# Side-chain edits in a minibinder against peptide-methionine (R)-S-oxide reductase

Target, a eukaryotic peptide-methionine (R)-S-oxide reductase: MAAPGSVQKSEEEWRAVLSPEQFRILREKGTEPKFTGEYDKVFEEGVYNCSGCGTPLYKSTTKFDSGCGWPAFYEGLPGAINRSPDPDGRRTEITCAACGGHLGHVFKGEGHKVPTDERHCVNSVSVKLVPGKSTL

Starting binder, 85 residues: QKPLSDMTLEERLERNEKIYKEHDEESAEFYKRLKPRLKEYFEIVEAGYPKAEEYNMSGVGLNPEEKIKSMDEFIKGYKEYKKKQ

Computed backbone of the complex, before any changes:
Amino acid sequence: MAAPGSVQKSEEEWRAVLSPEQFRILREKGTEPKFTGEYDKVFEEGVYNCSGCGTPLYKSTTKFDSGCGWPAFYEGLPGAINRSPDPDGRRTEITCAACGGHLGHVFKGEGHKVPTDERHCVNSVSVKLVPGKSTL
Amino acid sequence: QKPLSDMTLEERLERNEKIYKEHDEESAEFYKRLKPRLKEYFEIVEAGYPKAEEYNMSGVGLNPEEKIKSMDEFIKGYKEYKKKQ
Repeated sequence: MAAPGSVQKSEEEWRAVLSPEQFRILREKGTEPKFTGEYDKVFEEGVYNCSGCGTPLYKSTTKFDSGCGWPAFYEGLPGAINRSPDPDGRRTEITCAACGGHLGHVFKGEGHKVPTDERHCVNSVSVKLVPGKSTL
Repeated sequence: QKPLSDMTLEERLERNEKIYKEHDEESAEFYKRLKPRLKEYFEIVEAGYPKAEEYNMSGVGLNPEEKIKSMDEFIKGYKEYKKKQ
């Protein structure tokens, strides 16, 4: 697992390796329009890696159907996810700890029947499923 | 499998409709109703409509009927906004 801040690239380096949509979401903190992303209703076994730097972020076993229009997870891999309150104080941003890529937001206390009662609401563009890695 | 970043919006919607159909009948019916609205919704977001971010974050607790209605209201709101431009 990569250390926090271990992946550093300039803006120009990121633009060279990310698609325009990936850059807007991962680096410019954009939000993917709901119901249009790759992973909303996908429950295939595997590990979701950061699409920017490849760091493992979520096991498929923590994914649940929240109905929100984006993939939802109740827990990240140890040390993989940073949290930062938005400037307006309304939401808490989640980012890849290794590269700082914007993942989305985490919500607490919504009453979901999951171990943490948390919903990591993640842009599909921010992650890439690697099938079959259930042992993490 | 083609990466999402290489798909057109139409390809994404067709793929997602198949996934929703495989999930269950309620999901299939929801997406069938949702799909005709999604192209316009996506275009409104891409056009930079000022209320798009608030709408995009909303509606988590709504049932399928309410989600459809809220998207119709959002699209209608954009059309009224555009008339004032």

The site consisted mostly of target loops, centred on the stretch from Pro33 to Lys41. Binder helix 1 ran along the target's Gly37, Glu38, Asp40 and Lys41, while helix 2 covered its Pro33 and Phe35. Helix 3 and the following loop reached the target's Lys34, Cys68, Trp70 and Arg91.

All structures and effects on binding described here were computed by a predictive model, and none was measured in a laboratory. Each trial was compared with the baseline, meaning the best design up to that point.

## Trial 1: R12Y and F30W

The edits replaced binder Arg12, which formed a salt bridge from helix 1 to target Glu21, and binder Phe30, which rested against target Phe35 from helix 2. Predicted affinity decreased sharply. The variant could not be placed reliably on the target, so the lost charge pair and the bulkier ring both remained possible causes.

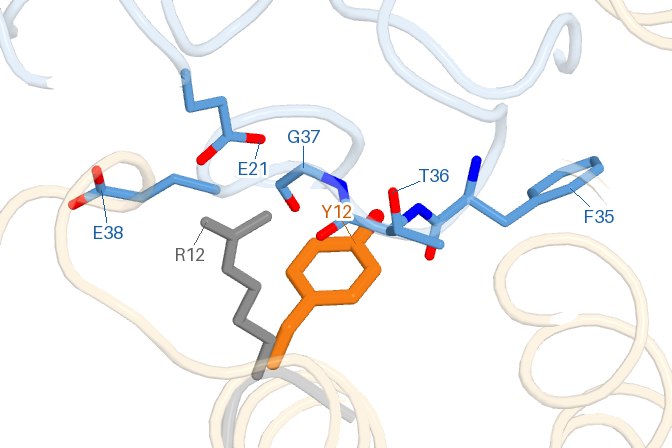
R12Y laid onto the earlier pose, with the old side chain in gray, the new one in orange, and target Glu21 and Phe35 to Glu38 in blue. In every panel, a dashed line is a polar contact in that particular model; a bond that most other predictions lack is treated as absent in the text.

## Trial 2: N16M and L38I

Binder Asn16 in helix 1 hydrogen-bonded to the target backbone at Phe35 and Gly37, and binder Leu38 in helix 2 touched target Phe35. The variant came out far behind in the prediction, with no dependable binding geometry. Methionine cannot reproduce the amide's hydrogen bonds, a plausible cause, although L38I was not tested separately.

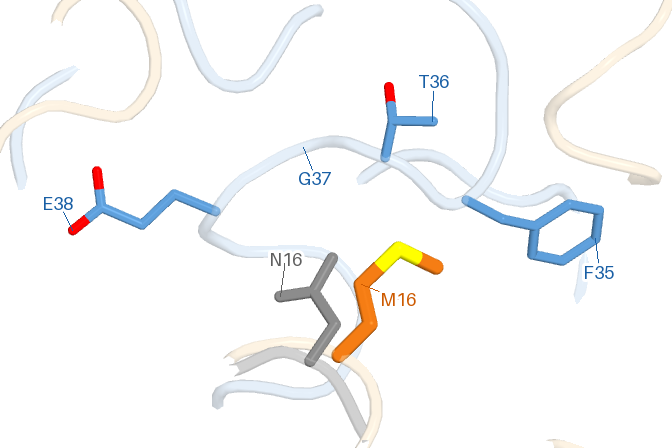
N16M laid onto the earlier pose, beside target Phe35, Thr36, Gly37 and Glu38.

## Trial 3: Y20K

Binder Tyr20 in helix 1 hydrogen-bonded to target Asp40 and lay against target Lys41. Lysine was predicted to destabilize the complex greatly, and the binder's position became uncertain. Losing the ring and putting a positive charge near target Lys41 may both have contributed.

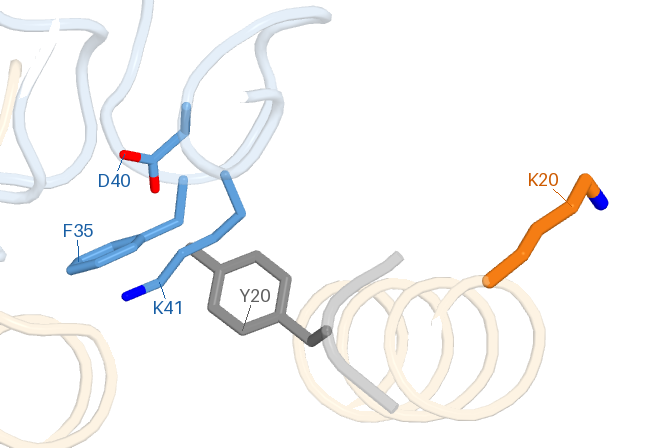
Y20K laid onto the earlier pose, near target Phe35, Asp40 and Lys41.

## Trial 4: F42V and V60P

Binder Phe42 in helix 2 contacted target Pro33 and Thr36, while binder Val60, in the loop after helix 3, touched target Cys68. Predicted affinity increased greatly, and both edits entered the baseline.

Val42 retained only the contact with target Pro33, and Pro60 stayed against target Cys68. Elsewhere, binder Lys67 gained a hydrogen bond to the backbone of target Gly67 and binder Met71 reached target Phe35, while binder Glu46 lost its salt bridge to target Arg24. The smaller valine may have let the helices settle closer, or proline may have stiffened the loop; their contributions were not separated.

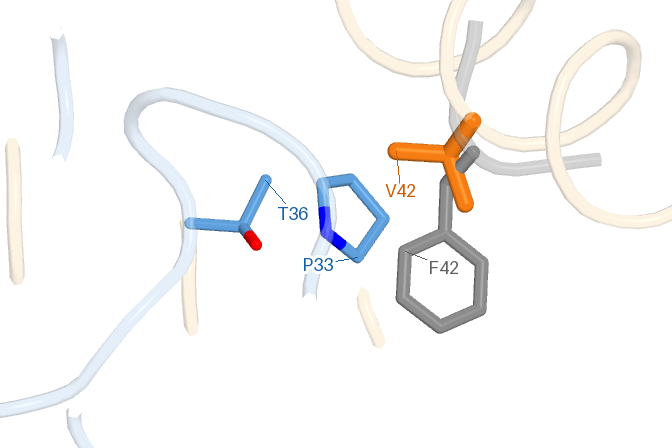
F42V beside target Pro33 and Thr36.

## Trial 5: H23Y and N56Q

In the baseline, binder His23 in helix 1 touched target Lys41 and Phe43, and binder Asn56 in helix 3 touched target Trp70. The pair was predicted to be harmless but offered no advantage and was not kept. Tyr23 added a hydrogen bond to target Asp65, and Gln56 added contact with target Thr31. Binder Glu53 also bonded to that threonine but no longer lay against target Arg91. The new polar contacts may only have repaid the cost of displacing water.

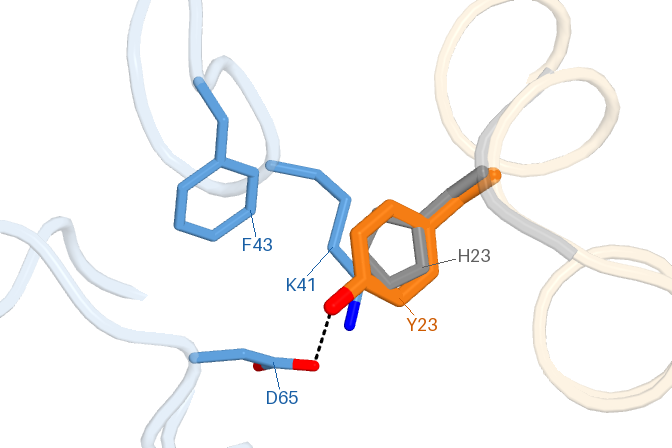
H23Y with target Lys41, Phe43 and Asp65.

## Trial 6: L4F

Binder Leu4, in the loop before helix 1, touched target Glu38. Phenylalanine came out ahead in the prediction and joined F42V and V60P in the baseline. Its ring covered target Gly37 as well as Glu38. Glycine leaves the backbone exposed, which probably suited a broad, flat side chain.

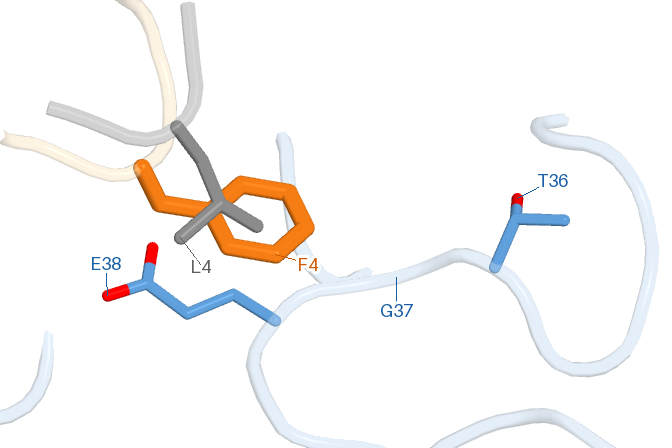
L4F beside target Thr36, Gly37 and Glu38.

## Trial 7: E53S and S58E

Binder Glu53 in helix 3 formed a salt bridge with target Arg91, and the backbone of binder loop residue Ser58 hydrogen-bonded to target Lys34. Predicted affinity was essentially unchanged, and the baseline stood. Ser53 made no lasting target contact, while Glu58 preserved the backbone bond. The salt bridge therefore appeared dispensable, unless the second edit compensated for it.

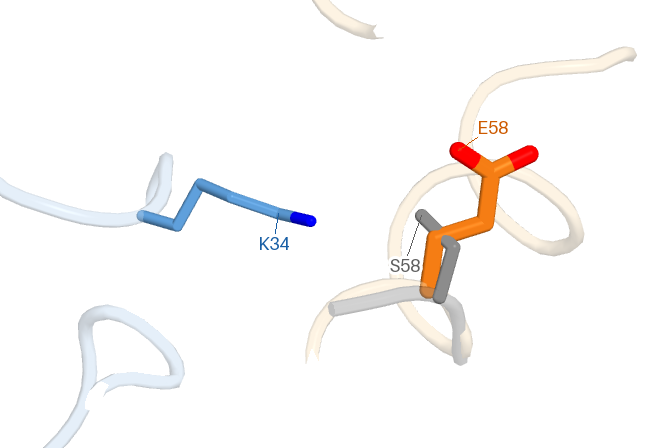
S58E next to target Lys34.

## Trial 8: N56D

Binder Asn56, which lay against target Trp70, became the similarly shaped but charged aspartate. The variant came out level in the prediction and was not adopted. Asp56 held the same contact, and binder Glu53 came near the like-charged target Asp86. Together with trial 5, this suggested that position 56 accepted several polar side chains.

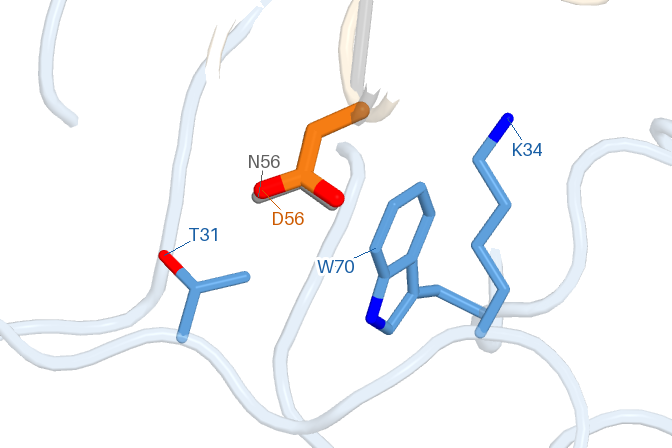
N56D with target Thr31, Lys34 and Trp70.

## Trial 9: F4L and V45W

Binder Phe4 covered target Gly37 and Glu38, whereas binder Val45 in helix 2 only grazed target Pro33. The combination was predicted to be very harmful.

Leu4 touched only target Glu38. Trp45 lay against target Thr31 and Pro33 and bonded to the former's backbone, and binder His23 bonded to target Asp65. However, binder Tyr31 lost its hydrogen bond to the target Phe35 backbone, and binder Tyr20 and Pro60 lost their packing against target Asp40 and Cys68, respectively. Undoing L4F probably explained part of the decline, and the bulky tryptophan may have disturbed the wider fit.

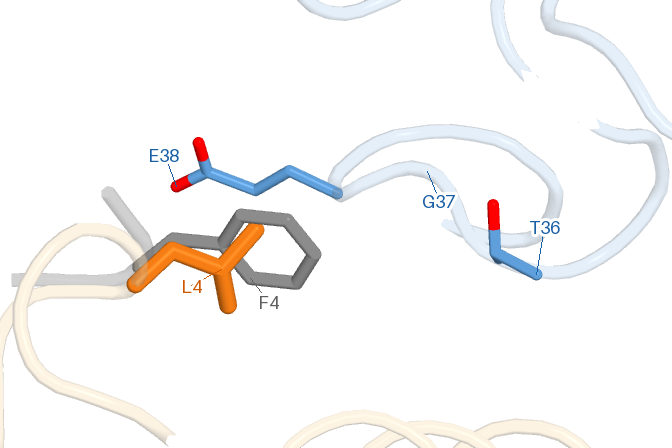
F4L beside target Thr36, Gly37 and Glu38.

## Trial 10: Y41E

Binder Tyr41 in helix 2 lay across target Pro33 and Lys34 and hydrogen-bonded to the latter's backbone. With glutamate, predicted affinity decreased. Glu41 touched both residues but lacked the hydrogen bond. Binder Leu38 gained contact with target Thr36, while binder Met71 left target Phe35. A charge complementary to the lysine apparently could not replace the ring and its hydroxyl.

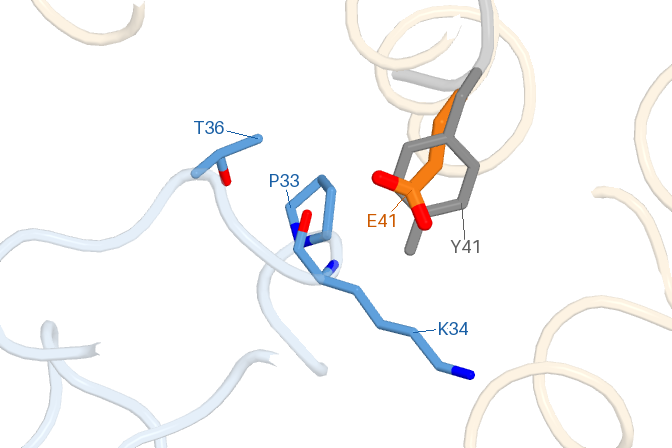
Y41E with target Pro33, Lys34 and Thr36.

## Trial 11: R12S and P60I

Binder Arg12 paired with target Glu21, and binder Pro60 sat against target Cys68. The edits were predicted to destabilize the complex severely, and no trustworthy arrangement emerged. As in trial 1, the loss of Arg12 was a suspect, but here too it came with another edit, and removing proline may have loosened the loop.

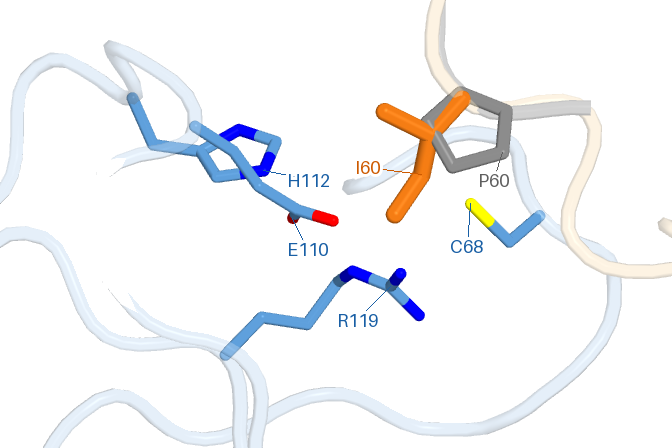
P60I laid onto the earlier pose, near target Cys68, Glu110, His112 and Arg119.

## Trial 12: Y20D and L34V

Binder Tyr20 hydrogen-bonded to target Asp40 and touched both it and Lys41, while binder Leu34 in helix 2 contacted target Phe35. The variant came out behind in the prediction.

Asp20 formed a salt bridge with target Lys41, and Val34 still reached target Phe35. Nearby contacts rearranged, with binder Tyr31 meeting target Lys41 as binder His23 left it. Given trial 3, position 20 seemed to favor tyrosine over either charge, although the shorter Val34 may have shared the blame.

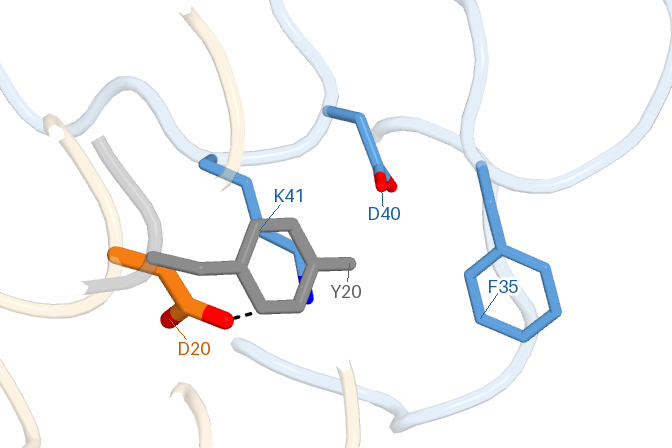
Y20D near target Phe35, Asp40 and Lys41.

## Trial 13: F30Q

Binder Phe30 rested against the ring of target Phe35. Glutamine was predicted to be harmful. It found no stable partner on the target, and among other shifts, binder Tyr31 lost its bond to the target backbone and binder Asp24 approached the like-charged target Asp65. A polar amide was probably a poor substitute in the hydrophobic cluster around target Phe35.

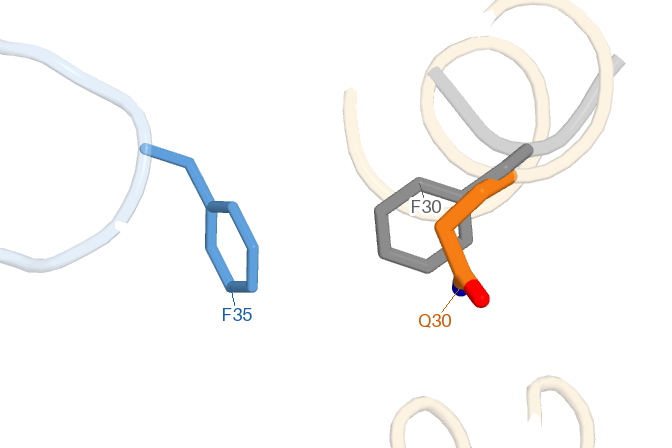
F30Q beside target Phe35.

## Trial 14: Y41L

Leucine replaced binder Tyr41, which contacted target Pro33 and Lys34 and bonded to the backbone there. The edit was predicted to destabilize the complex. Leu41 reached only target Pro33, and new contacts from binder Leu38, Asn56 and Met71 did not make up the difference. Both replacements at position 41 lacked the ring and the hydrogen bond, suggesting that tyrosine's combination of the two mattered.

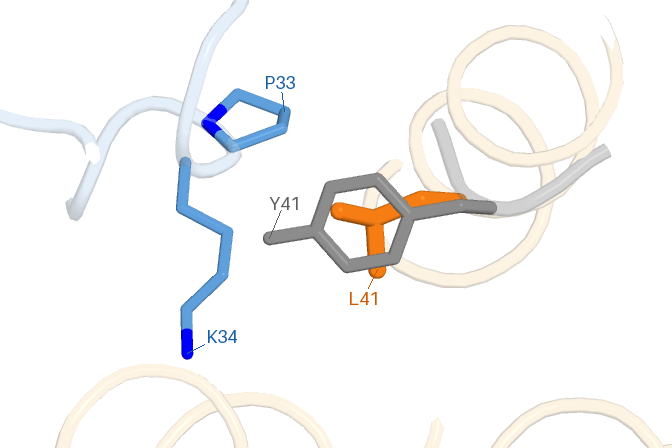
Y41L with target Pro33 and Lys34.

## Trial 15: Y55Q

Binder Tyr55 in helix 3 lay along target Lys34 and bonded to it through its own backbone. Glutamine was predicted to be harmless, though not helpful, and was not retained. Gln55 merely brushed target Lys34 and Trp70. Binder Glu53 lost its salt bridge, and binder Ser58 and Met71 also lost contacts. New hydrogen bonds from helix 3 to target Arg91 and His105 may have offset these losses.

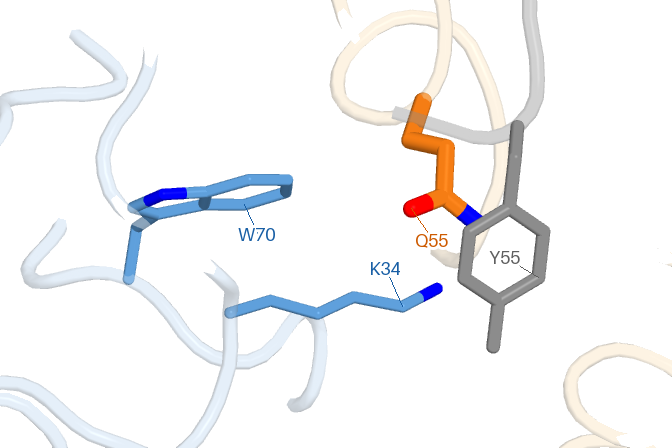
Y55Q near target Lys34 and Trp70.

## Trial 16: S27Y and E53A

Binder Ser27 in helix 2 made only glancing contact with target Lys41, and binder Glu53 paired with target Arg91. Predicted affinity decreased steeply. Tyr27 lay against target Lys41, Ala53 had no persistent contact, and binder Met57 exchanged target Arg90 for Phe107. Because trial 7 tolerated the loss of Glu53, crowding by Tyr27 seemed the likelier cause, but the contacts did not establish this.

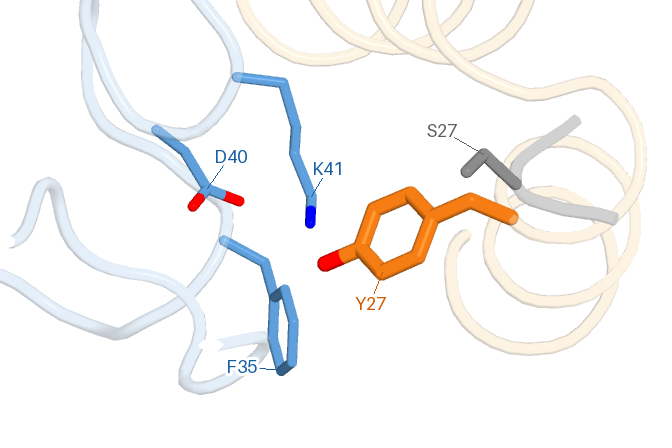
S27Y with target Phe35, Asp40 and Lys41.

## Trial 17: Y31N

Binder Tyr31 in helix 2 hydrogen-bonded to the backbone of target Phe35. Asparagine came out far behind in the prediction. It made no sustained target contact, and the binder shifted, losing interactions with target Lys34, Asp40 and Arg90. Asparagine was probably too short to supply a bond that helped set the binder's position.

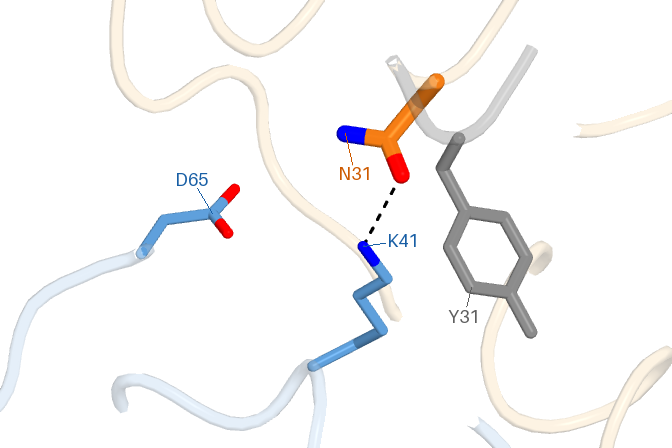
Y31N with the old binder laid onto the new pose, near target Lys41 and Asp65.

## Trial 18: I19V and M57Q

Binder Ile19 in helix 1 touched target Lys41, and binder Met57 in helix 3 touched target Arg90 and Arg91. Predicted affinity stayed about the same, and neither edit was kept. Val19 still met target Lys41, while Gln57 retained only target Arg91. Binder His23 gained a bond to target Asp65, and binder Tyr20 lost its packing against target Asp40. Both edited positions seemed to tolerate modest changes.

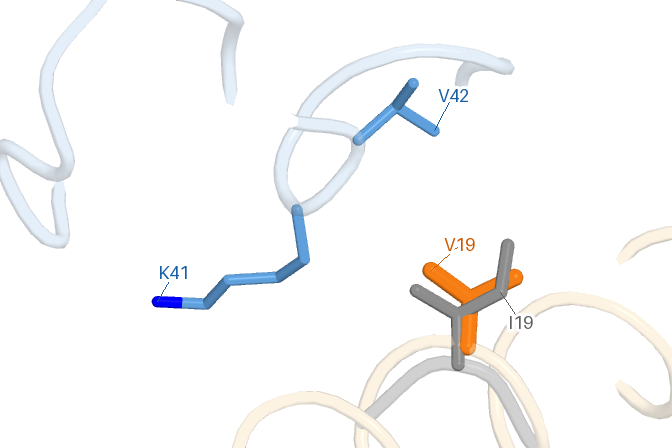
I19V beside target Lys41 and Val42.

## Final design: L4F, F42V and V60P

The best design was the baseline established in trial 6, which came out far ahead of the start in the prediction and had a confidently modelled interface.

Final sequence: QKPFSDMTLEERLERNEKIYKEHDEESAEFYKRLKPRLKEYVEIVEAGYPKAEEYNMSGPGLNPEEKIKSMDEFIKGYKEYKKKQ

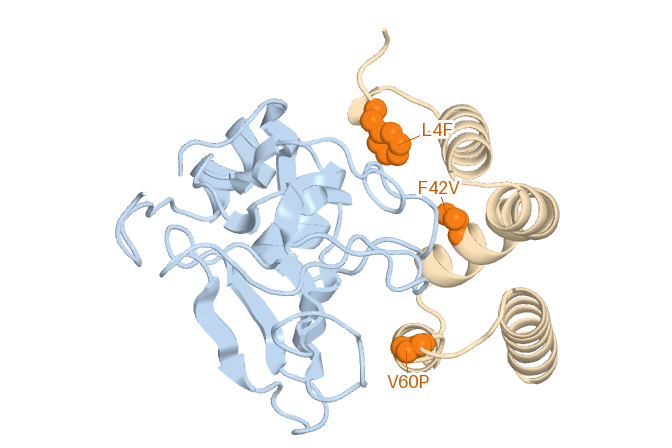
The whole final complex, with the target in pale blue, the binder in pale orange and the side chains that differ from the start as orange spheres.

## What the target wants from a binder

The predictions favored a binder that surrounded target Phe35 with hydrophobic side chains and hydrogen-bonded to the backbone of that loop. Binder Phe30, Leu34, Leu38 and Met71 supplied the hydrophobic cover. Single edits supported Phe30 and the binder's tyrosines at positions 20, 31 and 41, which reached target Asp40, the Phe35 backbone and the Lys34 backbone, respectively. Binder Arg12 opposite target Glu21 and Asn16 against the target backbone also appeared worth keeping, though only paired edits tested them.

Predicted affinity was higher with an aromatic ring at binder position 4, over target Gly37, and with the combination of a small hydrophobic residue at 42 and proline at 60. Binder positions 19, 23, 53 and 55 to 58 accepted some substitutions, but new polar contacts there brought no net gain. The predictions disfavored replacing the core aromatic residues with charged or shorter side chains and, less certainly, adding bulky rings at binder positions 27 and 45.